Point mutations in a nanobody designed against acylphosphatase

The starting design is a nanobody (VHH) modelled against a largely helical surface of acylphosphatase from Eubacteriales, which it meets with all three CDR loops and part of its framework. The structures and binding effects described here are computer predictions, not measurements. Residues are numbered sequentially along each chain, not by an antibody scheme.

Target sequence: MIRKHVIVRGRVQGVGFRYITSSIASKYHVTGWVRNEYDGSVEIEVQGPEHRVEMFLNELGQGYRFARIDSMDVTEIPTINALKEQQFRIRH

Starting design: EVQLQASGGGLVQAGGSLRLSCAASRSLSSFLLMGWYRQAPGKQRELVASINSKGSNYYPDSVKGRFAISRDNAENTVYLQMNSLKPEDTAVYYCNTLTRSGRAFWGQGTQVTVSS

Modelled complex:
Amino acid sequence: MIRKHVIVRGRVQGVGFRYITSSIASKYHVTGWVRNEYDGSVEIEVQGPEHRVEMFLNELGQGYRFARIDSMDVTEIPTINALKEQQFRIRH
Amino acid sequence: EVQLQASGGGLVQAGGSLRLSCAASRSLSSFLLMGWYRQAPGKQRELVASINSKGSNYYPDSVKGRFAISRDNAENTVYLQMNSLKPEDTAVYYCNTLTRSGRAFWGQGTQVTVSS
């Protein structure tokens, strides 16, 4: 189990990016959350088995037709108890 | 900068096999993940196999049991063995890699065409 903190910059708000992020998370069975930040970036925390988190990041980083990713800042952070977070959620 | 060169595509009859190769410009130990994606005309690119630095493999249900990913660290090459090929496997196949910084790099595609 690993947990990552991700800041995504670019044209990533108002273009369905949080929905696509949640869809990728469901596909790879990872938990966490995604939210828009005040500065126009998107913030993500993602947790799961190492290979599944890596697939999530790899697919997220390839971009999406309506969203342009200019950068992704990825940092490992401490895991949380899996019982406290059993799905991937869009936060506001 | 990471350069990836995919090869081994071609025309094959349904039920046949192909082996794709992806040669990397850097040691495979520098990557967290290597993968194979495919894209058919008018479709979005989809993952068909991945392998991480610890040797864990992943396949979607559409190819599980038919495709096998492997790597050769000495040759800096990742392979995709494709067996029991079907016309719906027809696509351009791309290899890619994920580095420690979370950056993905993509190779040129190689065409795979499966005829009935």

In CDR2, Ser50 and Ser56 hydrogen-bond to the target's His51. Binder Asn52 rests against the same histidine and hydrogen-bonds to target Glu54, while binder Lys54 forms a salt bridge with target Glu50. The binder's Leu33, Leu47 and Tyr58 gather around target Met55. In CDR3, Asn96 hydrogen-bonds to target Asn58, and Leu98 lies against target Glu54 and Asn58. Further along the helix, framework Trp106 meets target Gln62.

Valine in place of Ser50 in CDR2 is predicted to bind far worse than the starting design. Valine has no hydroxyl to keep the serine's hydrogen bond with target His51, and its branched side chain needs more room. Either could matter, but the mutant has no reliable modelled pose in which to check. The starting design remains the current lead.

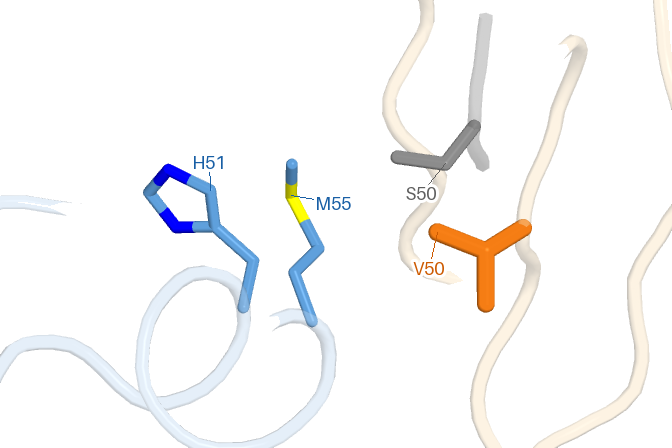
Valine in place of Ser50 near target His51 and Met55, with the old side chain in gray, the new one in orange and target residues in blue. Here and below, any dashes link polar atoms that lie close in one sampled model; the text follows the consensus of the predictions, so the two can differ.

With valine in place of Ala104 in CDR3, the nanobody is predicted to bind better. Alanine only grazes target Asn58, whereas valine packs against both Asn58 and Gly61. A glycine leaves the helix backbone exposed, and the two added methyl groups probably cover that shallow spot. This mutant becomes the current lead.

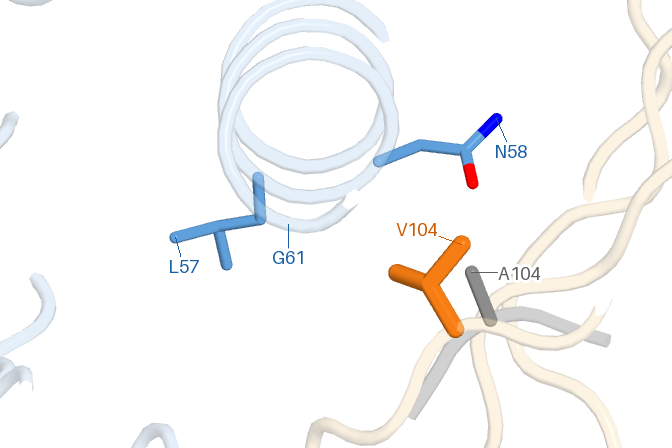
Valine in place of Ala104, with target Leu57, Asn58 and Gly61.

Isoleucine in place of Leu98 in CDR3 gives a mutant predicted to bind far worse. In the current lead, leucine spans target Glu54, Leu57 and Asn58; isoleucine keeps the latter two and loses Glu54. Since the two side chains are equal in size and similarly hydrophobic, shape is the likely cause, with isoleucine branching one carbon closer to the backbone. Leucine stays.

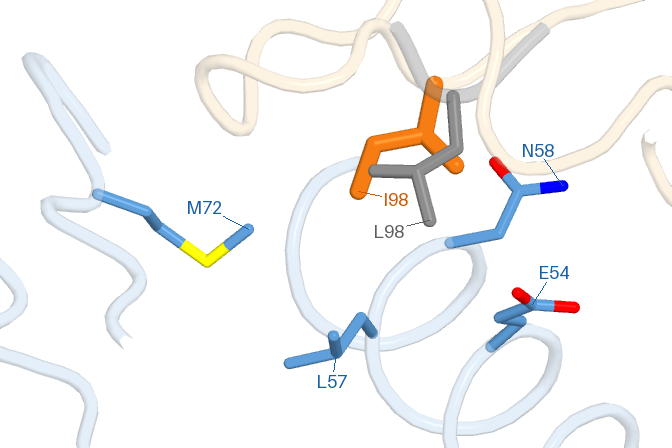
Isoleucine in place of Leu98, with target Glu54, Leu57, Asn58 and Met72.

The mutant with glutamine in place of Ser50 is predicted to bind far worse and is dropped. It cannot be placed on the target with confidence, so its contacts are unknown. Glutamine can form hydrogen bonds, but it may be too long to make one where the short serine meets target His51.

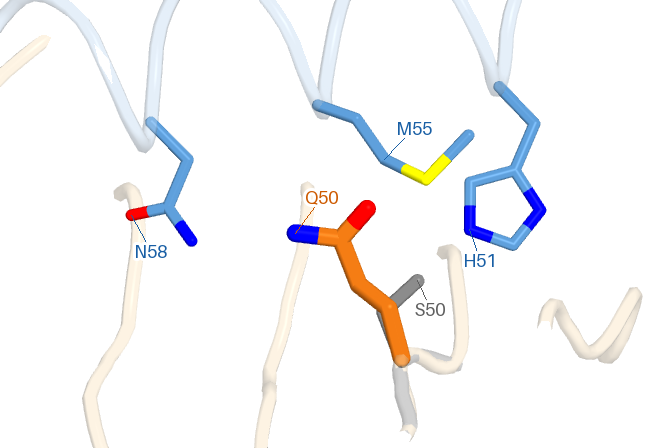
Glutamine in place of Ser50, laid onto the earlier design's pose, with target His51, Met55 and Asn58.

Arginine in place of Ser56 in CDR2 is predicted to bind worse. Serine sits against target His51 and forms two hydrogen bonds with it, one involving backbone. Arginine exchanges these for a salt bridge to target Glu50. Elsewhere, binder Tyr37 gains a hydrogen bond to target Asn58, but the binder's Leu33 and Leu98 lose contact with target His51 and Asn58, respectively. The new interactions apparently do not repay the loss of a close fit around the histidine, and the mutation is not kept.

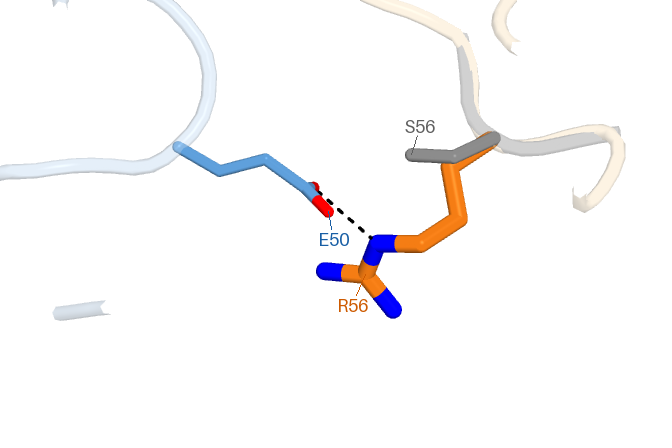
Arginine in place of Ser56 beside target Glu50, with the old binder laid onto the new pose.

Asparagine in place of Leu32 in CDR1 leaves predicted binding about the same. Leucine makes only glancing contact with target Glu54, and asparagine lies more closely against it. The added contact brings no evident benefit, which suggests that this position contributes little. The current lead keeps its leucine.

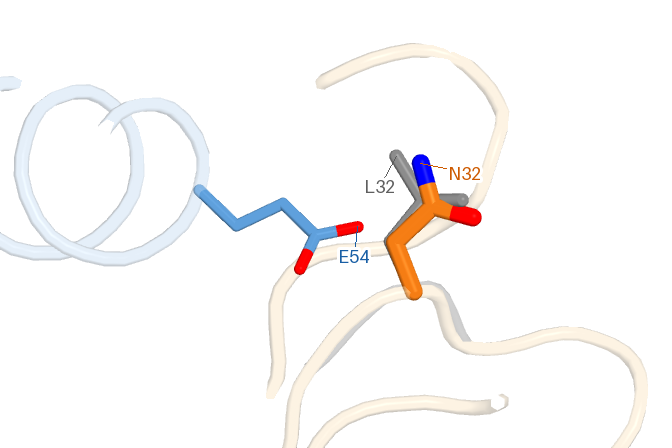
Asparagine in place of Leu32, with target Glu54.

With glutamine in place of Asn57 in CDR2, the design is predicted to bind about as well as before. Both amides merely brush target His51, so the extra methylene group adds no new interaction. The mutation is not carried forward.

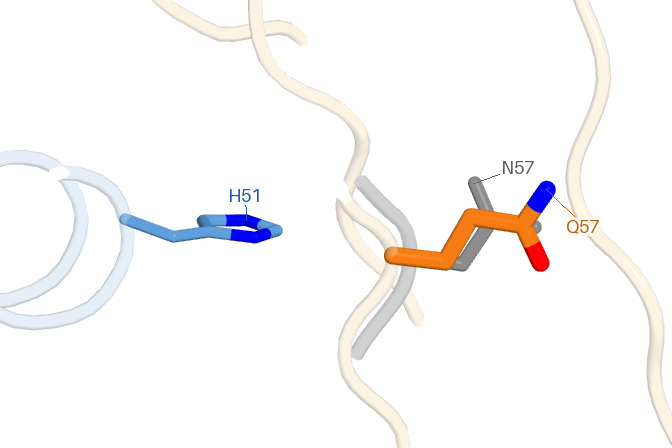
Glutamine in place of Asn57, with target His51.

Arginine in place of Leu98 is predicted to bind far worse, and the current lead stands. No dependable pose emerges for this mutant. A long, charged side chain is plausibly a poor replacement where leucine fits against target Leu57 and its neighbours, even with the acidic target Glu54 close by.

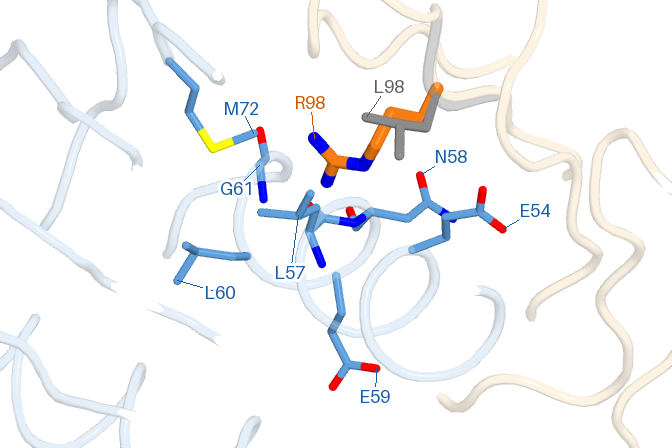
Arginine in place of Leu98, laid onto the earlier design's pose, with target Glu54, Leu57, Asn58, Glu59, Leu60, Gly61 and Met72.

A mutant carrying arginine in place of Gly102 in CDR3 is predicted to bind better. Glycine scarcely reaches the target's strand residues Met72 and Val74, while arginine lies against Val74. Binder Ser50 also gains contact with target Met55. The arginine's positive charge comes close to that of target Lys4, which is normally unfavourable, so the added packing seems to outweigh any repulsion. This mutant, with both Arg102 and Val104, becomes the current lead.

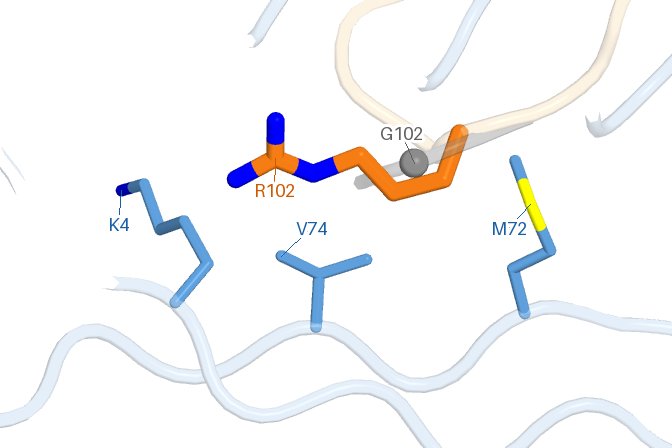
Arginine in place of Gly102, with target Lys4, Met72 and Val74.

With valine in place of Leu98, the nanobody is predicted to bind far worse. Leucine in the current lead presses against target Leu57 and Asn58, but the shorter valine only skims Asn58. The binder's Leu33 and Ser50 also lose target Met55, and its Leu47 loses target Tyr28. New contacts from binder Leu32 to target Glu54 and from binder Tyr58 to target Tyr28 do not appear to compensate. Shortening this one side chain may shift how the whole nanobody sits, and the mutation is discarded.

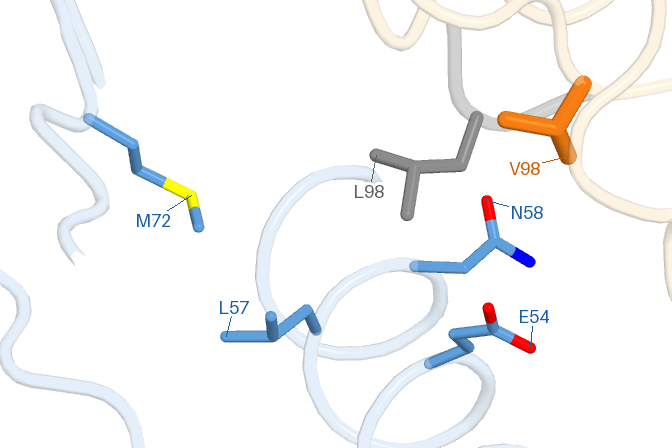
Valine in place of Leu98, with target Glu54, Leu57, Asn58 and Met72.

Glutamine in place of Arg103 in CDR3 makes no appreciable difference to predicted binding. Although the positions on either side touch the target, neither residue here holds a steady contact with it, which probably explains why the charge is dispensable. The current lead is unchanged.

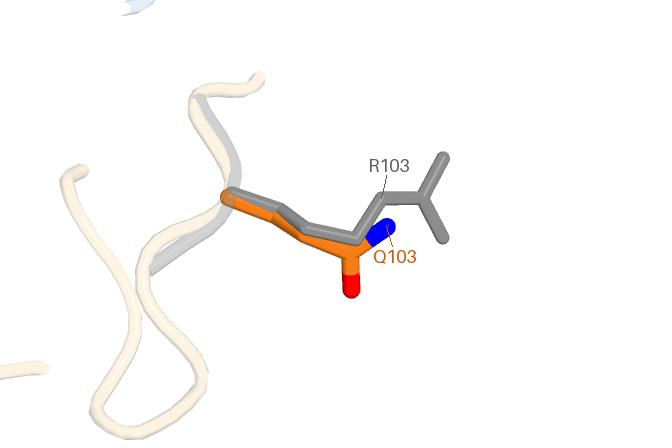
Glutamine in place of Arg103, with no target residue close enough to be drawn.

Threonine in place of Leu98 yields a design predicted to bind far worse. Its hydroxyl forms a hydrogen bond to target Asn58, but leucine's packing against target Leu57 and Asn58 disappears, as does the hydrogen bond from binder Asn96 to that asparagine. As with valine, binder Leu33 loses target Met55, and binder Tyr58 takes over from Leu47 in touching target Tyr28. One polar contact seems a poor exchange for the leucine's fit, and Leu98 is retained.

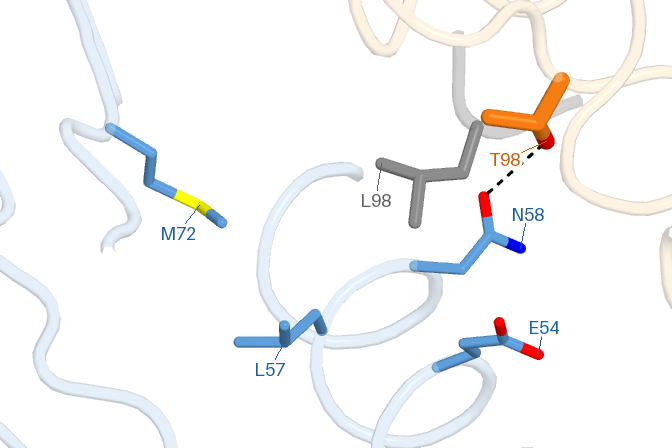
Threonine in place of Leu98, with target Glu54, Leu57, Asn58 and Met72.

Phenylalanine in place of Ser50 is predicted to bind far worse and is set aside. In the current lead, serine hydrogen-bonds to target His51 and touches target Met55; the mutant's own placement is too uncertain to interpret. With valine, glutamine and phenylalanine all faring badly, the simplest inference is that this site needs a side chain that is both small and able to hydrogen-bond.

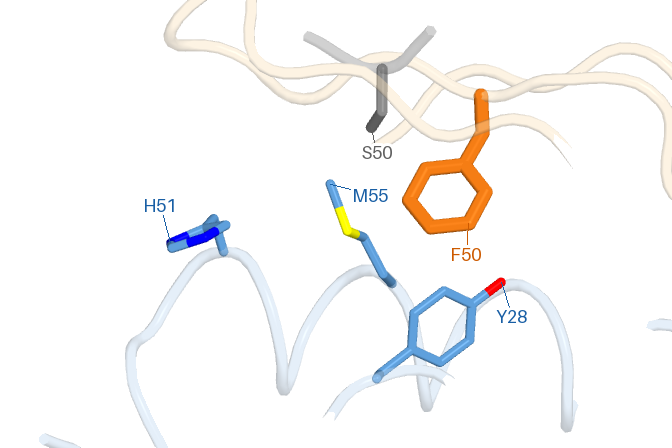
Phenylalanine in place of Ser50, with target Tyr28, His51 and Met55.

With tyrosine in place of Arg102, the design is predicted to bind better. Tyrosine keeps the contact with target Val74, adds one with target Leu57, and forms a hydrogen bond to target Lys4 where arginine presented a like charge. A ring tipped with a neutral hydroxyl appears well matched to a hydrophobic patch bordered by a lysine. This mutant, carrying Tyr102 and Val104, becomes the current lead.

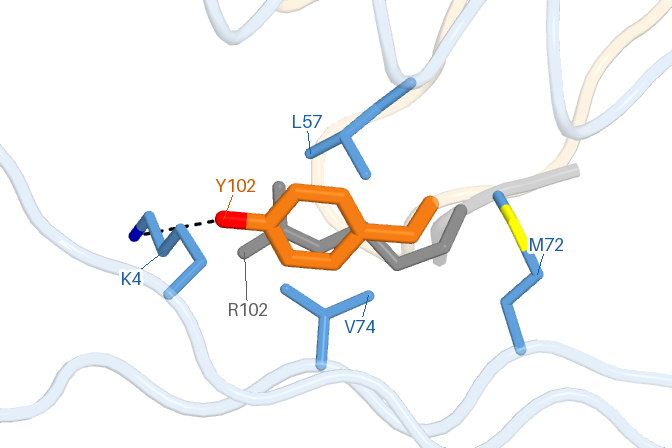
Tyrosine in place of Arg102, with target Lys4, Leu57, Met72 and Val74.

Aspartate in place of Tyr102 is predicted to bind far worse. It still touches target Val74, but loses the packing against target Leu57 and the hydrogen bond to target Lys4. Despite the opposite charges, no salt bridge forms with the lysine. Aspartate may be too short to reach it, leaving a charge beside a nonpolar surface. Tyrosine is kept.

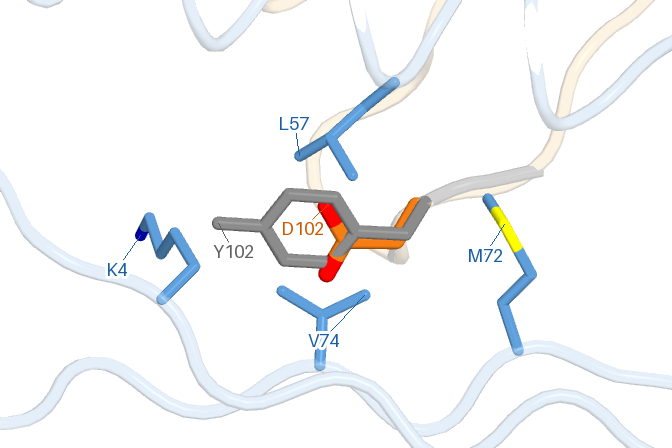
Aspartate in place of Tyr102, with target Lys4, Leu57, Met72 and Val74.

The mutant with asparagine in place of Tyr58 in CDR2 is predicted to bind about as well as the current lead. Both side chains rest against target Met55, so the aromatic ring seems unnecessary for this contact. The mutation is not adopted.

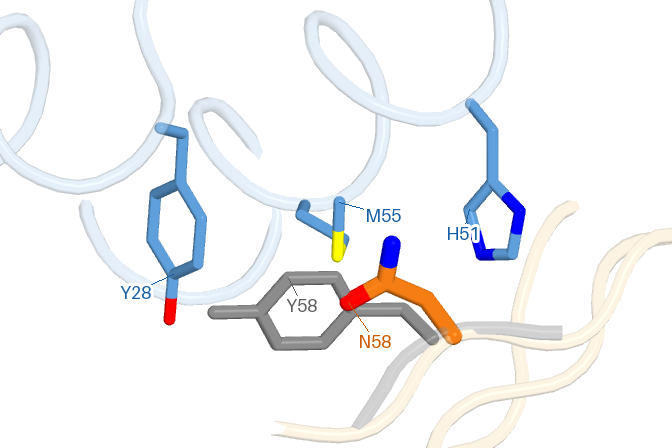
Asparagine in place of binder Tyr58, with target Tyr28, His51 and Met55.

Tyrosine in place of Asn57 leaves predicted binding essentially unchanged, and the current lead holds. Like asparagine and glutamine, tyrosine makes only marginal contact with target His51. That even a large ring makes no difference suggests that this side chain points mostly away from the target.

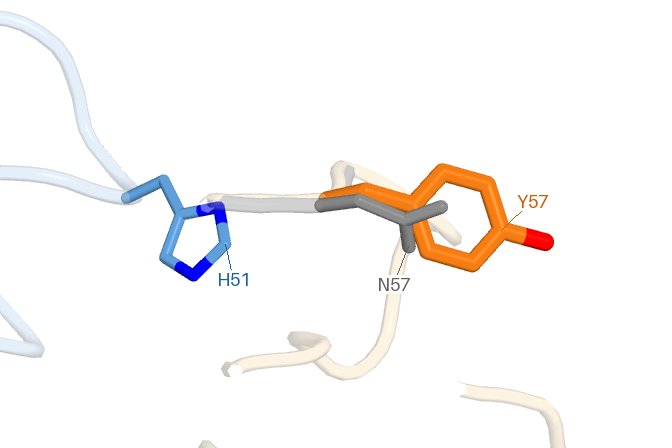
Tyrosine in place of Asn57, with target His51.

The best design overall has two mutations, both in CDR3: tyrosine in place of Gly102 and valine in place of Ala104. It is predicted to bind far better than the starting design, and its interface is modelled with confidence.

Final design: EVQLQASGGGLVQAGGSLRLSCAASRSLSSFLLMGWYRQAPGKQRELVASINSKGSNYYPDSVKGRFAISRDNAENTVYLQMNSLKPEDTAVYYCNTLTRSYRVFWGQGTQVTVSS

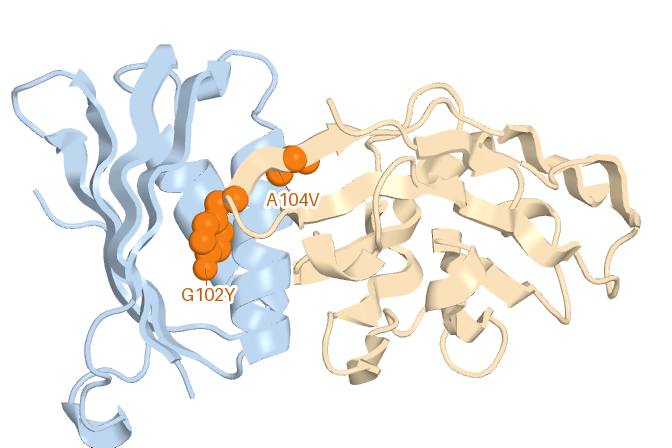
The whole final complex, with the target in pale blue, the binder in pale orange and the changed side chains, Tyr102 and Val104, as orange spheres.

Against this target, the predictions favor a binder that fits the helix closely and extends its packing onto the adjacent sheet. Around target His51, they favor small hydrogen-bonding serines at binder positions 50 and 56. Against target Leu57 and Asn58, they favor leucine at binder position 98, where even isoleucine is no substitute. The gains come where small residues had hardly reached the target: a compact hydrophobic valine at 104 covers target Asn58 and Gly61, and a tyrosine at 102 covers target Leu57 and Val74 while hydrogen-bonding to Lys4. The binder's Leu33, Tyr37, Leu47, Asn52, Lys54, Asn96 and Trp106 also contact the target in the final model, although no mutant tests their importance.

The predictions argue against larger side chains at binder position 50, trading the hydrogen bonds of Ser56 for a salt bridge, beta-branched residues or arginine at 98, and a short acidic residue at 102. Binder positions 32, 57, 58 and 103 tolerate the mutations tried but show no predicted gain from them.